# A minibinder at the strand edge of cytidine deaminase

The starting design is a 92-residue minibinder that lays its sixth strand alongside a strand of its target, cytidine deaminase. Nothing here has been tested at the bench: structures and effects on binding are all predictions.

Target sequence: MPTPADLFEAAAAARARSYSPYSRFKVGAAIRAEDGTVHAGCNVENAAYPQGQCAEATAIGAMVMAGAKRIVEIAVVGGDAGSGLLCTPCGGCRQRIREFAGPDTPIHVFDAGGAGRSFTLGELLPHSFGPDNLGF

Starting binder: SDELAIRRMRREAEEYLRRDPKLPIAMYLVLGDRVVLFVIVDGRLLEIPVVGLDPKRPGSTVRIRVNDDWSVNLHVSSKGKVYAWIKKNPNQ

In silico complex, binder last:
């Protein structure tokens, strides 16, 4: 079984590819899908700031393109090494994850040095709206 | 030296504690064949021995219970990098 540390490595590699010229804040994300495959993404900033795309959304897009439909585990790497600044997903990204994940799904957030904290989706987005609310 | 590196990290951890962080923080330092772990949790700084991890062996892993509410996982990746993350313990 792939280990959480290898998922964190994938997120860190994605972070290194970040397009973040405006904030200089690099983020990477990696998803382990239901079929065991790993999908990664980085943040992509935009001069019109609301048009930026978070690393988690990029990783989800890659997962869906590869044919997987369920997030089993996700890692996010954002802060500088040793900073203690953990880049938890923004509210919009939590909702995007919710589309493909249940409340017990682990979400690990790390700085670039490998120190981090794990949450469940339910801790970050309690009482969330999801596909079951629409009868799916 | 190892002692100087540990003292620097303890000082850094004490600075984080003074900021009254809302989320627990795990900080660590790899020193050859061992790891020194500091945890900031519940308004306290804890220095916790790391036993059972070989930081030179990919795939080495250990879980360390910090208290009733929190544990730290440490894992060596396939590329040899040590990762540490703190996680809330399951409810009883």
């Amino acid at each position: 079984m792939p280990t959480p540390a290898d998922l964190f490595e994938a997120a860190a590699a994605a972070r290194a590819r970040s397009y973040s010229p405006y904030s200089r804040f690099k983020v990477g994300a990696a998803i382990r899908a239901e079929d065991g495959t790993v999908h990664a993404g980085c943040n992509v900033e935009n001069a019109a700031y609301p048009q930026g795309q978070c690393a988690e959304a990029t990783a989800i897009g890659a997962m869906v393109m590869a044919g997987a439909k369920r997030i089993v585990e996700i890692a996010v790497v954002g802060g500088d090494a040793g900073s203690g600044l953990l880049c938890t997903p923004c509210g919009g990204c939590r909702q995007r994850i919710r589309e493909f994940a249940g409340p017990d799904t682990p979400i690990h957030v790390f700085d670039a040095g490998g120190a981090g904290r794990s949450f469940t989706l339910g801790e970050l987005l309690p009482h969330s709206f999801g596909p079951d609310n629409l009868g799916f | 030296s190892d002692e100087l590196a540990i003292r620097r990290m303890r000082r850094e951890a004490e600075e984080y504690l003074r900021r009254d962080p809302k989320l627990p923080i795990a900080m660590y330092l790899v020193l050859g064949d061992r790891v020194v772990l500091f945890v900031i949790v519940d308004g306290r700084l804890l220095e916790i021995p790391v036993v059972g991890l070989d930081p030179k062996r990919p795939g080495s892993t250990v879980r360390i219970r910090v208290n009733d509410d929190w544990s730290v996982n440490l894992h060596v990746s396939s590329k040899g990098k040590v990762y540490a993350w703190i996680k809330k313990n399951p409810n009883q």

Binder Ala84 and Ile86 make backbone hydrogen bonds along target Gly114, Gly116 and Ser118. Binder Ser77, Ser78 and Tyr83 meet the target's N-terminal helix, while the binder's first helix reaches the target loop around Gly82. Each design is compared with its parent, the best design up to that point.

## The paired strand and its neighbours

The model says binder Ser77Val weakens the interface. Serine rests against target Ala5 and hydrogen-bonds to Glu9, which valine cannot do. The mutant cannot be placed reliably on the target, so the missing hydroxyl is only a plausible explanation.

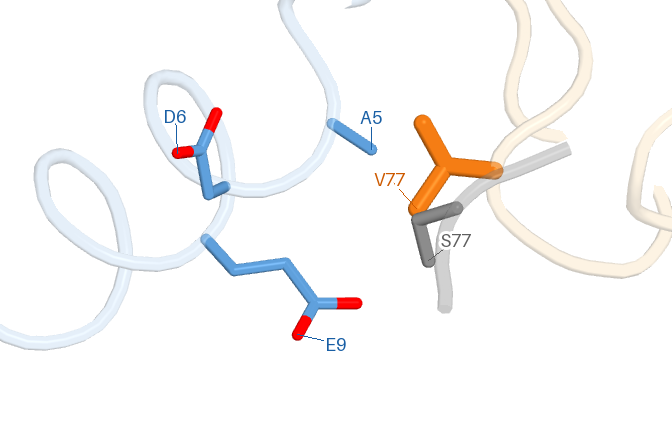
Ser77Val near target Ala5, Asp6 and Glu9, with the old side chain gray, the new one orange and target residues blue. Here and below, any dashes link polar atoms that lie close in one sampled model; the discussion ignores those that don't recur across predictions.

Tyr83Val in the binder greatly strengthens predicted binding, and this design becomes the parent. Valine gives up tyrosine's hydrogen bond to target Glu9 but keeps the contacts with Ala5, Phe8, Phe110 and Gly114. Binder Lys81 gains target Phe8 and a hydrogen bond to the Gly113 backbone, while binder Trp85 leaves Phe8. A compact aliphatic group probably fits this hydrophobic patch more comfortably.

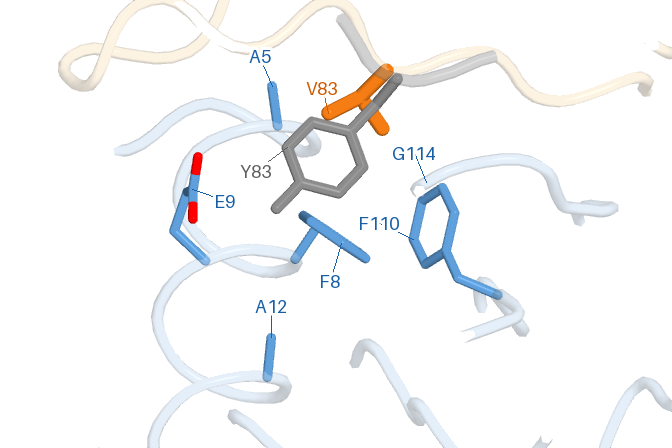
Tyr83Val among target Ala5, Phe8, Glu9 and Phe110.

Binder Ile86Asp is computed to reduce affinity. Aspartate keeps the backbone pairing and the contact with target Arg117, even adding a salt bridge to it. That may not repay the cost of desolvating a carboxylate and losing a good strand former.

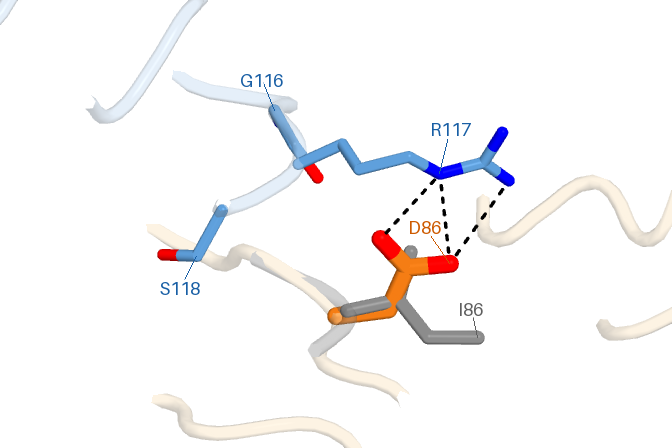
Ile86Asp beside target Gly116, Arg117 and Ser118.

The Trp85Gln and Lys87Thr double mutant should bind far less avidly than the parent. Binder Trp85 spans target Pro4, Phe110 and Gly116 through Ser118, and binder Lys87 lies against Ser118. The mutant yields no trustworthy complex, and neither mutation can be blamed alone.

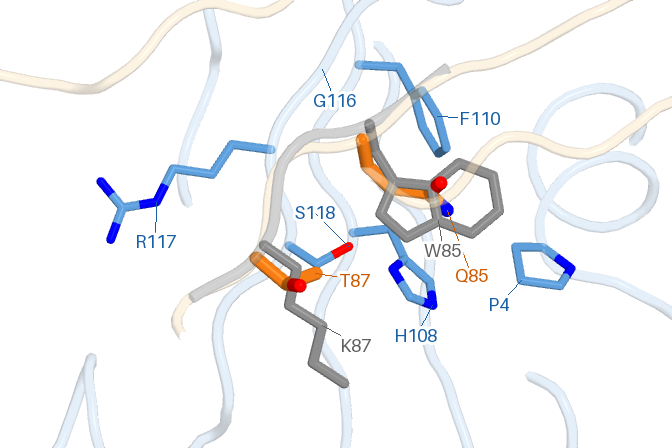
Trp85Gln and Lys87Thr with target Pro4, Phe110 and Ser118.

In the model, binder His75Leu leaves the interface about as strong as before. Histidine only grazes target Thr3, Pro4 and Ala5. Leucine settles against Thr3 and Ala5, but that packing seems to be worth little, and the parent stays.

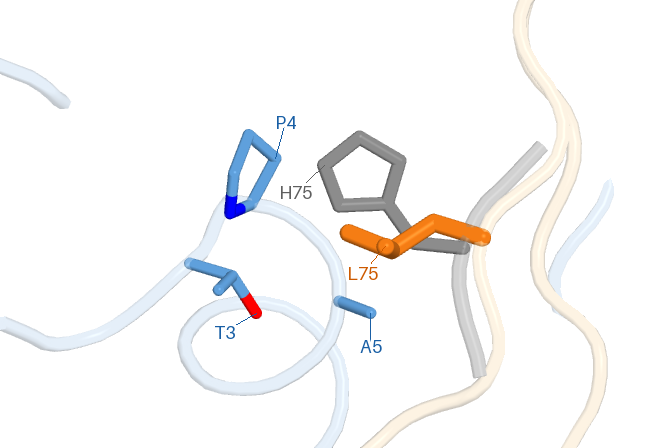
His75Leu beside target Thr3, Pro4 and Ala5.

Ile86His in the binder weakens predicted binding. The backbone pairing and contact with target Arg117 survive. Elsewhere, binder Tyr16 gains target Ser83, and binder Tyr28 loses its hydrogen bond to target Gly114. Like aspartate, histidine may suit this strand less well than a hydrophobic, beta-branched residue.

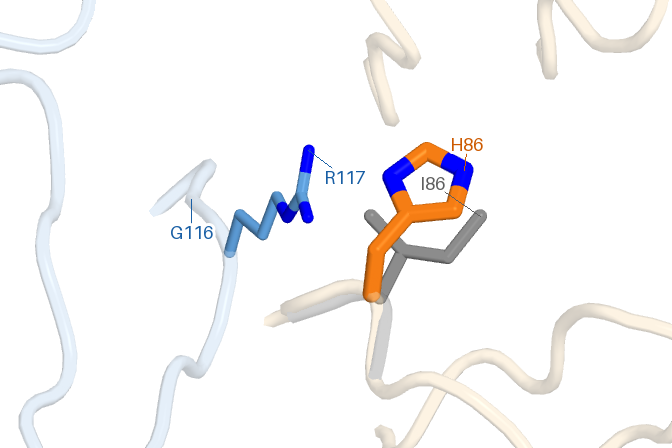
Ile86His next to target Gly116 and Arg117.

Binder His75Tyr is expected to lower affinity. Where histidine brushes the start of the target helix, tyrosine leans on Thr3 alone. The larger ring may fit awkwardly, though the contacts do not establish why it fares worse.

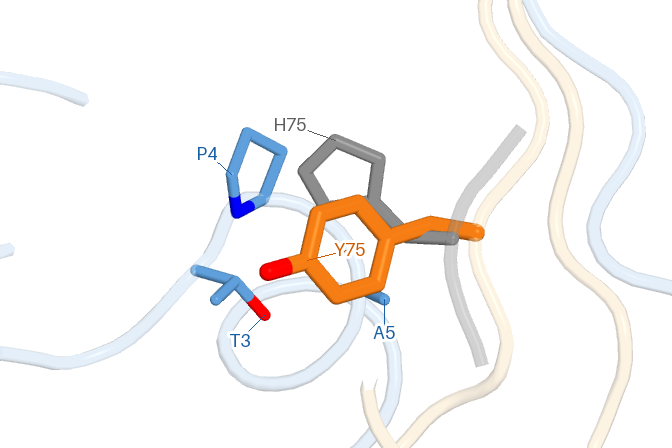
His75Tyr with target Thr3, Pro4 and Ala5.

The Trp85Ser and Lys87Tyr mutant should bind about as well as the parent, and is not kept. Serine loses target Pro4 but still meets Phe110, Gly116 and Arg117 and hydrogen-bonds to Ser118, which tyrosine touches as lysine did. Binder Ile25 gains target Gly84, Leu86 and Ala115, perhaps offsetting both the missing indole and a lost hydrogen bond from binder Tyr28 to target Gly114.

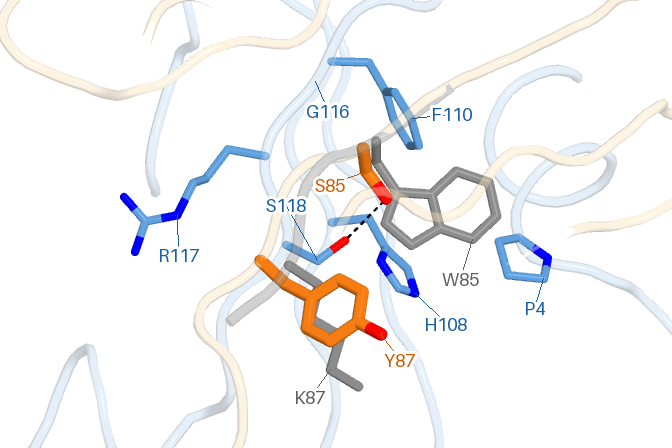
Trp85Ser and Lys87Tyr near target Pro4, Phe110 and Ser118.

## Around target Gly82 and Gly114

The model says binder Glu12Arg and Tyr28Pro together greatly strengthen the interface, and both pass into the new parent. Arginine lies against target Gly82, which glutamate scarcely reaches. Proline gives up tyrosine's hydrogen bonds to the target Gly113 and Gly114 backbone and only skims Gly114 and Ala115. Binder Tyr16 gains target Gly82 and Gly84, and binder Leu23 gains target Leu86. Less bulk at position 28 may let the binder close on this loop, but the two mutations' effects cannot be separated.

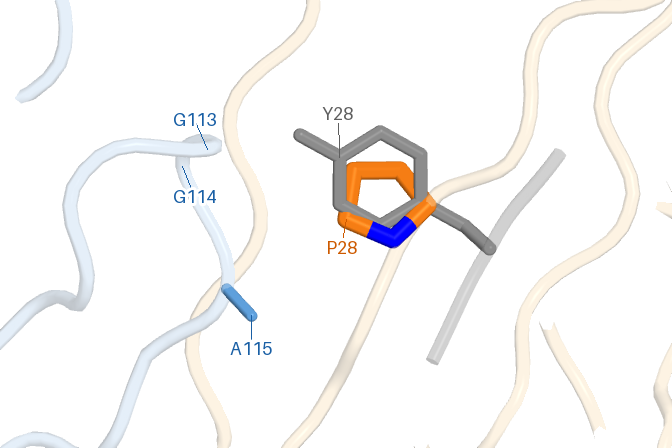
Tyr28Pro opposite target Gly113, Gly114 and Ala115.

Leu23Tyr with Trp85Leu in the binder leaves predicted binding much as it is, so neither is retained. Position 23 trades target Leu86 for Phe119, while leucine at 85 keeps all of tryptophan's partners except Pro4. Binder His75 gains target Ala5 and binder Tyr16 loses target Gly82, so the exchanges may simply balance.

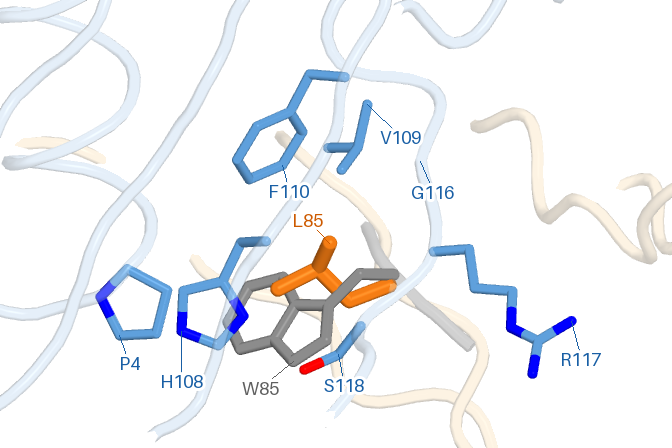
Trp85Leu among target Pro4, His108, Phe110 and Ser118.

Binder Pro28Trp is computed to reduce affinity sharply. Tryptophan presses on target Gly114 and Ala115, which proline only skims, and binder His75 gains target Ala5. However, binder Arg12 and Tyr16 lose target Gly82, and Tyr16 also loses Gly84. The indole probably wedges the binder helix away from the loop.

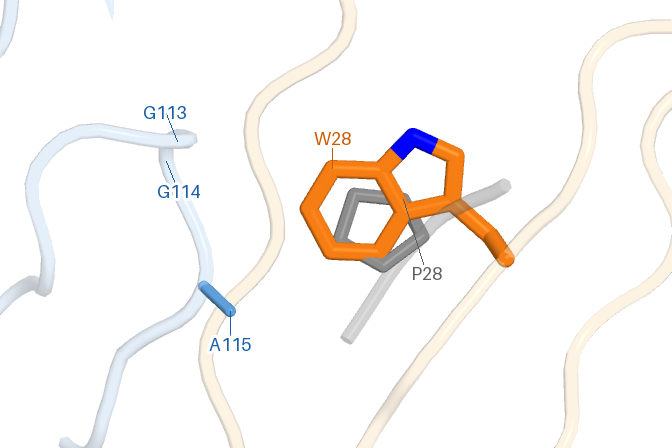
Pro28Trp beside target Gly113, Gly114 and Ala115.

The binder's Lys81Arg mutant should bind much as the parent does, and lysine stays. Both side chains touch target Phe8, and arginine exchanges the Gly113 contact for a salt bridge to Glu9, apparently an even trade. Binder Arg12 and Tyr16 lose target Gly82 here too, so that loss alone need not be costly.

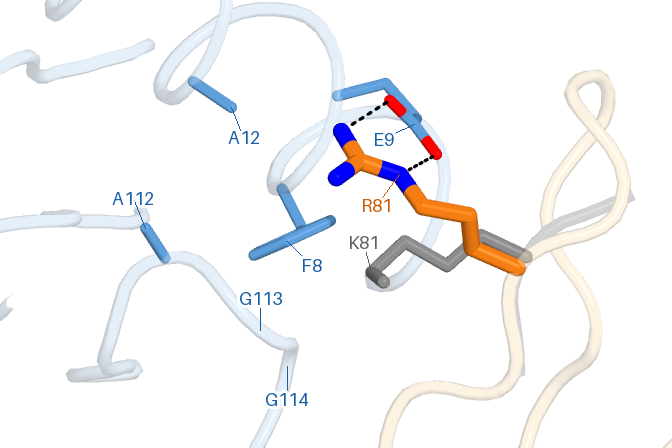
Lys81Arg with target Phe8, Glu9 and Gly113.

According to the model, binder Ala84Met with Trp85Tyr greatly weakens the interface. Methionine preserves the backbone pairing and adds target Ala115, and tyrosine keeps tryptophan's partners. Yet binder Arg12 and Tyr16 lose target Gly82, and binder Leu23 loses target Leu86. Bulk at 84 may shift the binder, although either mutation could be responsible.

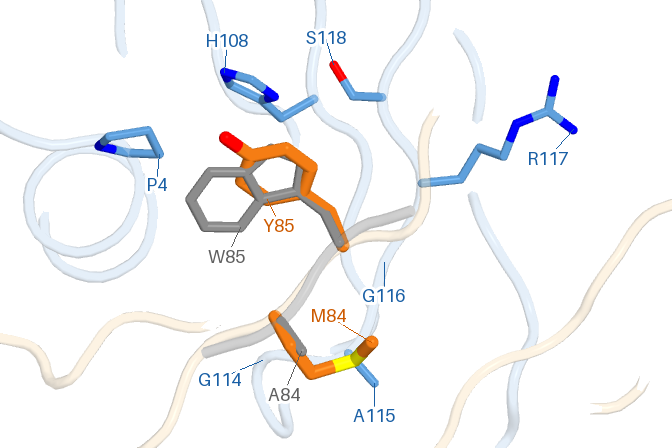
Ala84Met and Trp85Tyr near target Pro4, His108, Ala115 and Gly116.

Tyr16Ile in the binder strengthens predicted binding and is carried into the parent. Tyrosine touches target Gly82, Gly84 and Leu85 and hydrogen-bonds to Asp111, whereas isoleucine meets only Ser83. Binder Leu23 also loses target Leu86. These sparser contacts do not explain the gain.

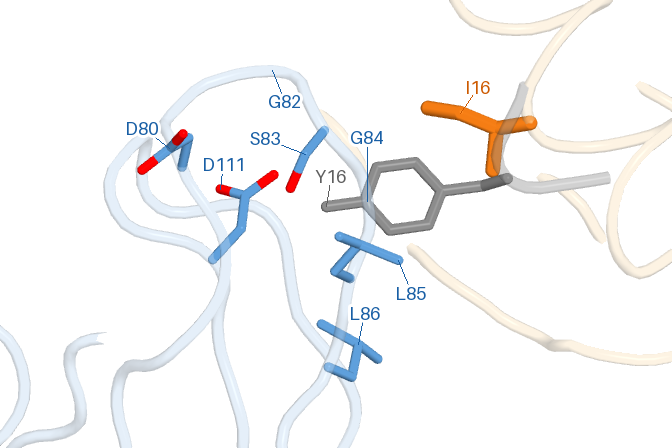
Tyr16Ile beside target Gly82, Ser83, Gly84, Leu85 and Asp111.

## The target's N-terminal helix and strand edge

On this parent, binder Lys81Arg is again predicted to be affinity-neutral and is set aside. It keeps target Phe8 and swaps Gly113 for the Glu9 salt bridge, suggesting that the charge pair brings little net benefit.

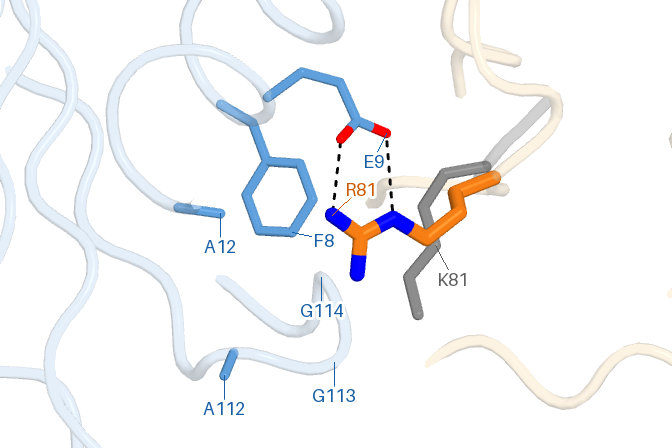
Lys81Arg near target Phe8, Glu9 and Gly113.

The binder's His75Ser mutant should hold the target about as well as the parent, which stays in place. Histidine now rests on target Pro4, while serine makes only glancing contact with Thr3 and Ala5. Packing here again appears dispensable.

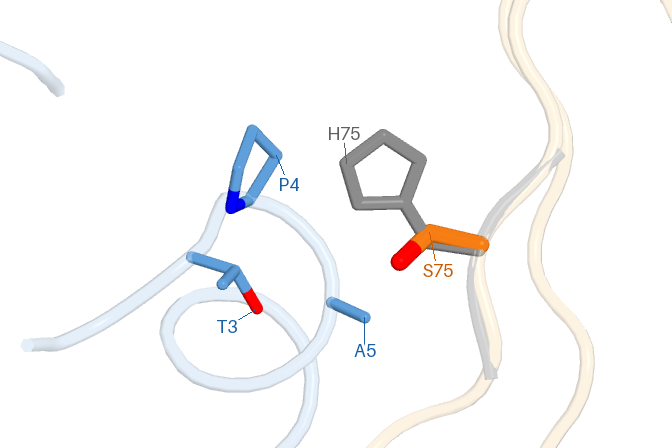
His75Ser alongside target Thr3, Pro4 and Ala5.

The model says binder Ala84Ser leaves the interface essentially intact, and alanine is retained. The backbone hydrogen bonds to target Gly114 and Gly116 persist, and binder Ile16 picks up target Gly84. Serine is presumably small enough to leave the pairing undisturbed.

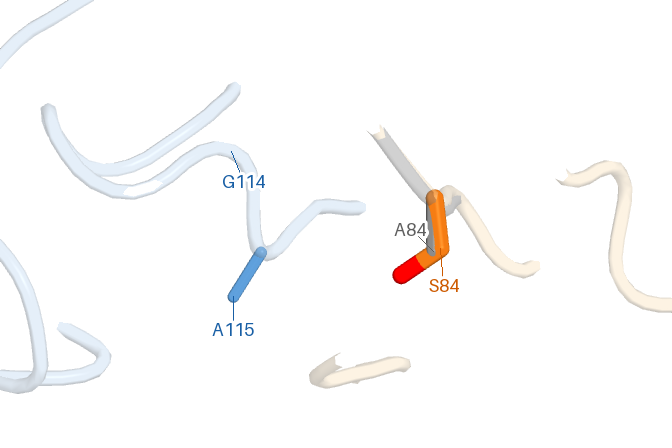
Ala84Ser next to target Gly114 and Ala115.

Pro24Thr in the binder strengthens predicted binding and is kept. Both residues lie against target Arg117, and binder Arg19 loses target Leu85, so the contacts offer no clear reason. Releasing proline's backbone constraint may help this binder loop settle.

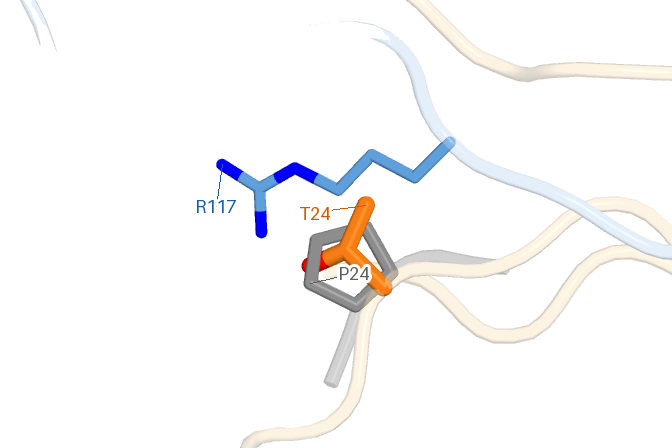
Pro24Thr beside target Arg117.

## The interface as a whole

The best design carries Glu12Arg, Tyr16Ile, Pro24Thr, Tyr28Pro and Tyr83Val. It is predicted to bind far better than the start, with a confidently modelled interface.

Its sequence: SDELAIRRMRRRAEEILRRDPKLTIAMPLVLGDRVVLFVIVDGRLLEIPVVGLDPKRPGSTVRIRVNDDWSVNLHVSSKGKVVAWIKKNPNQ

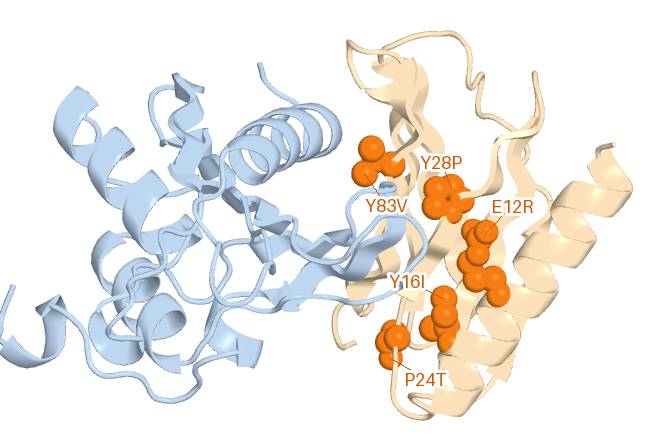
The whole final complex, with the target pale blue, the binder pale orange and side chains that differ from the start as orange spheres.

The predictions favor a binder that pairs its backbone with target Gly114, Gly116 and Ser118 through positions 84 and 86, joined in the best design by binder Ala26 bonding to Gly116. Position 84 suits small alanine or serine, and 86 prefers isoleucine to aspartate or histidine. Compact, hydrophobic valine at 83 covers target Phe8 and Phe110, while binder Ser77 and Ser78 supply hydrogen bonds to the target's acidic Glu9 and Asp6.

Elsewhere on the binder, they favor isoleucine at 16, threonine at 24, and proline at 28 together with arginine at 12. Binder Trp85 makes broad contact, yet serine and leucine are tolerated there in the combinations tried. Substitutions at 75 and 81 bring no predicted gain. The changes to avoid are tryptophan at 28, tyrosine at 75, valine at 77, and the pairs Ala84Met with Trp85Tyr and Trp85Gln with Lys87Thr.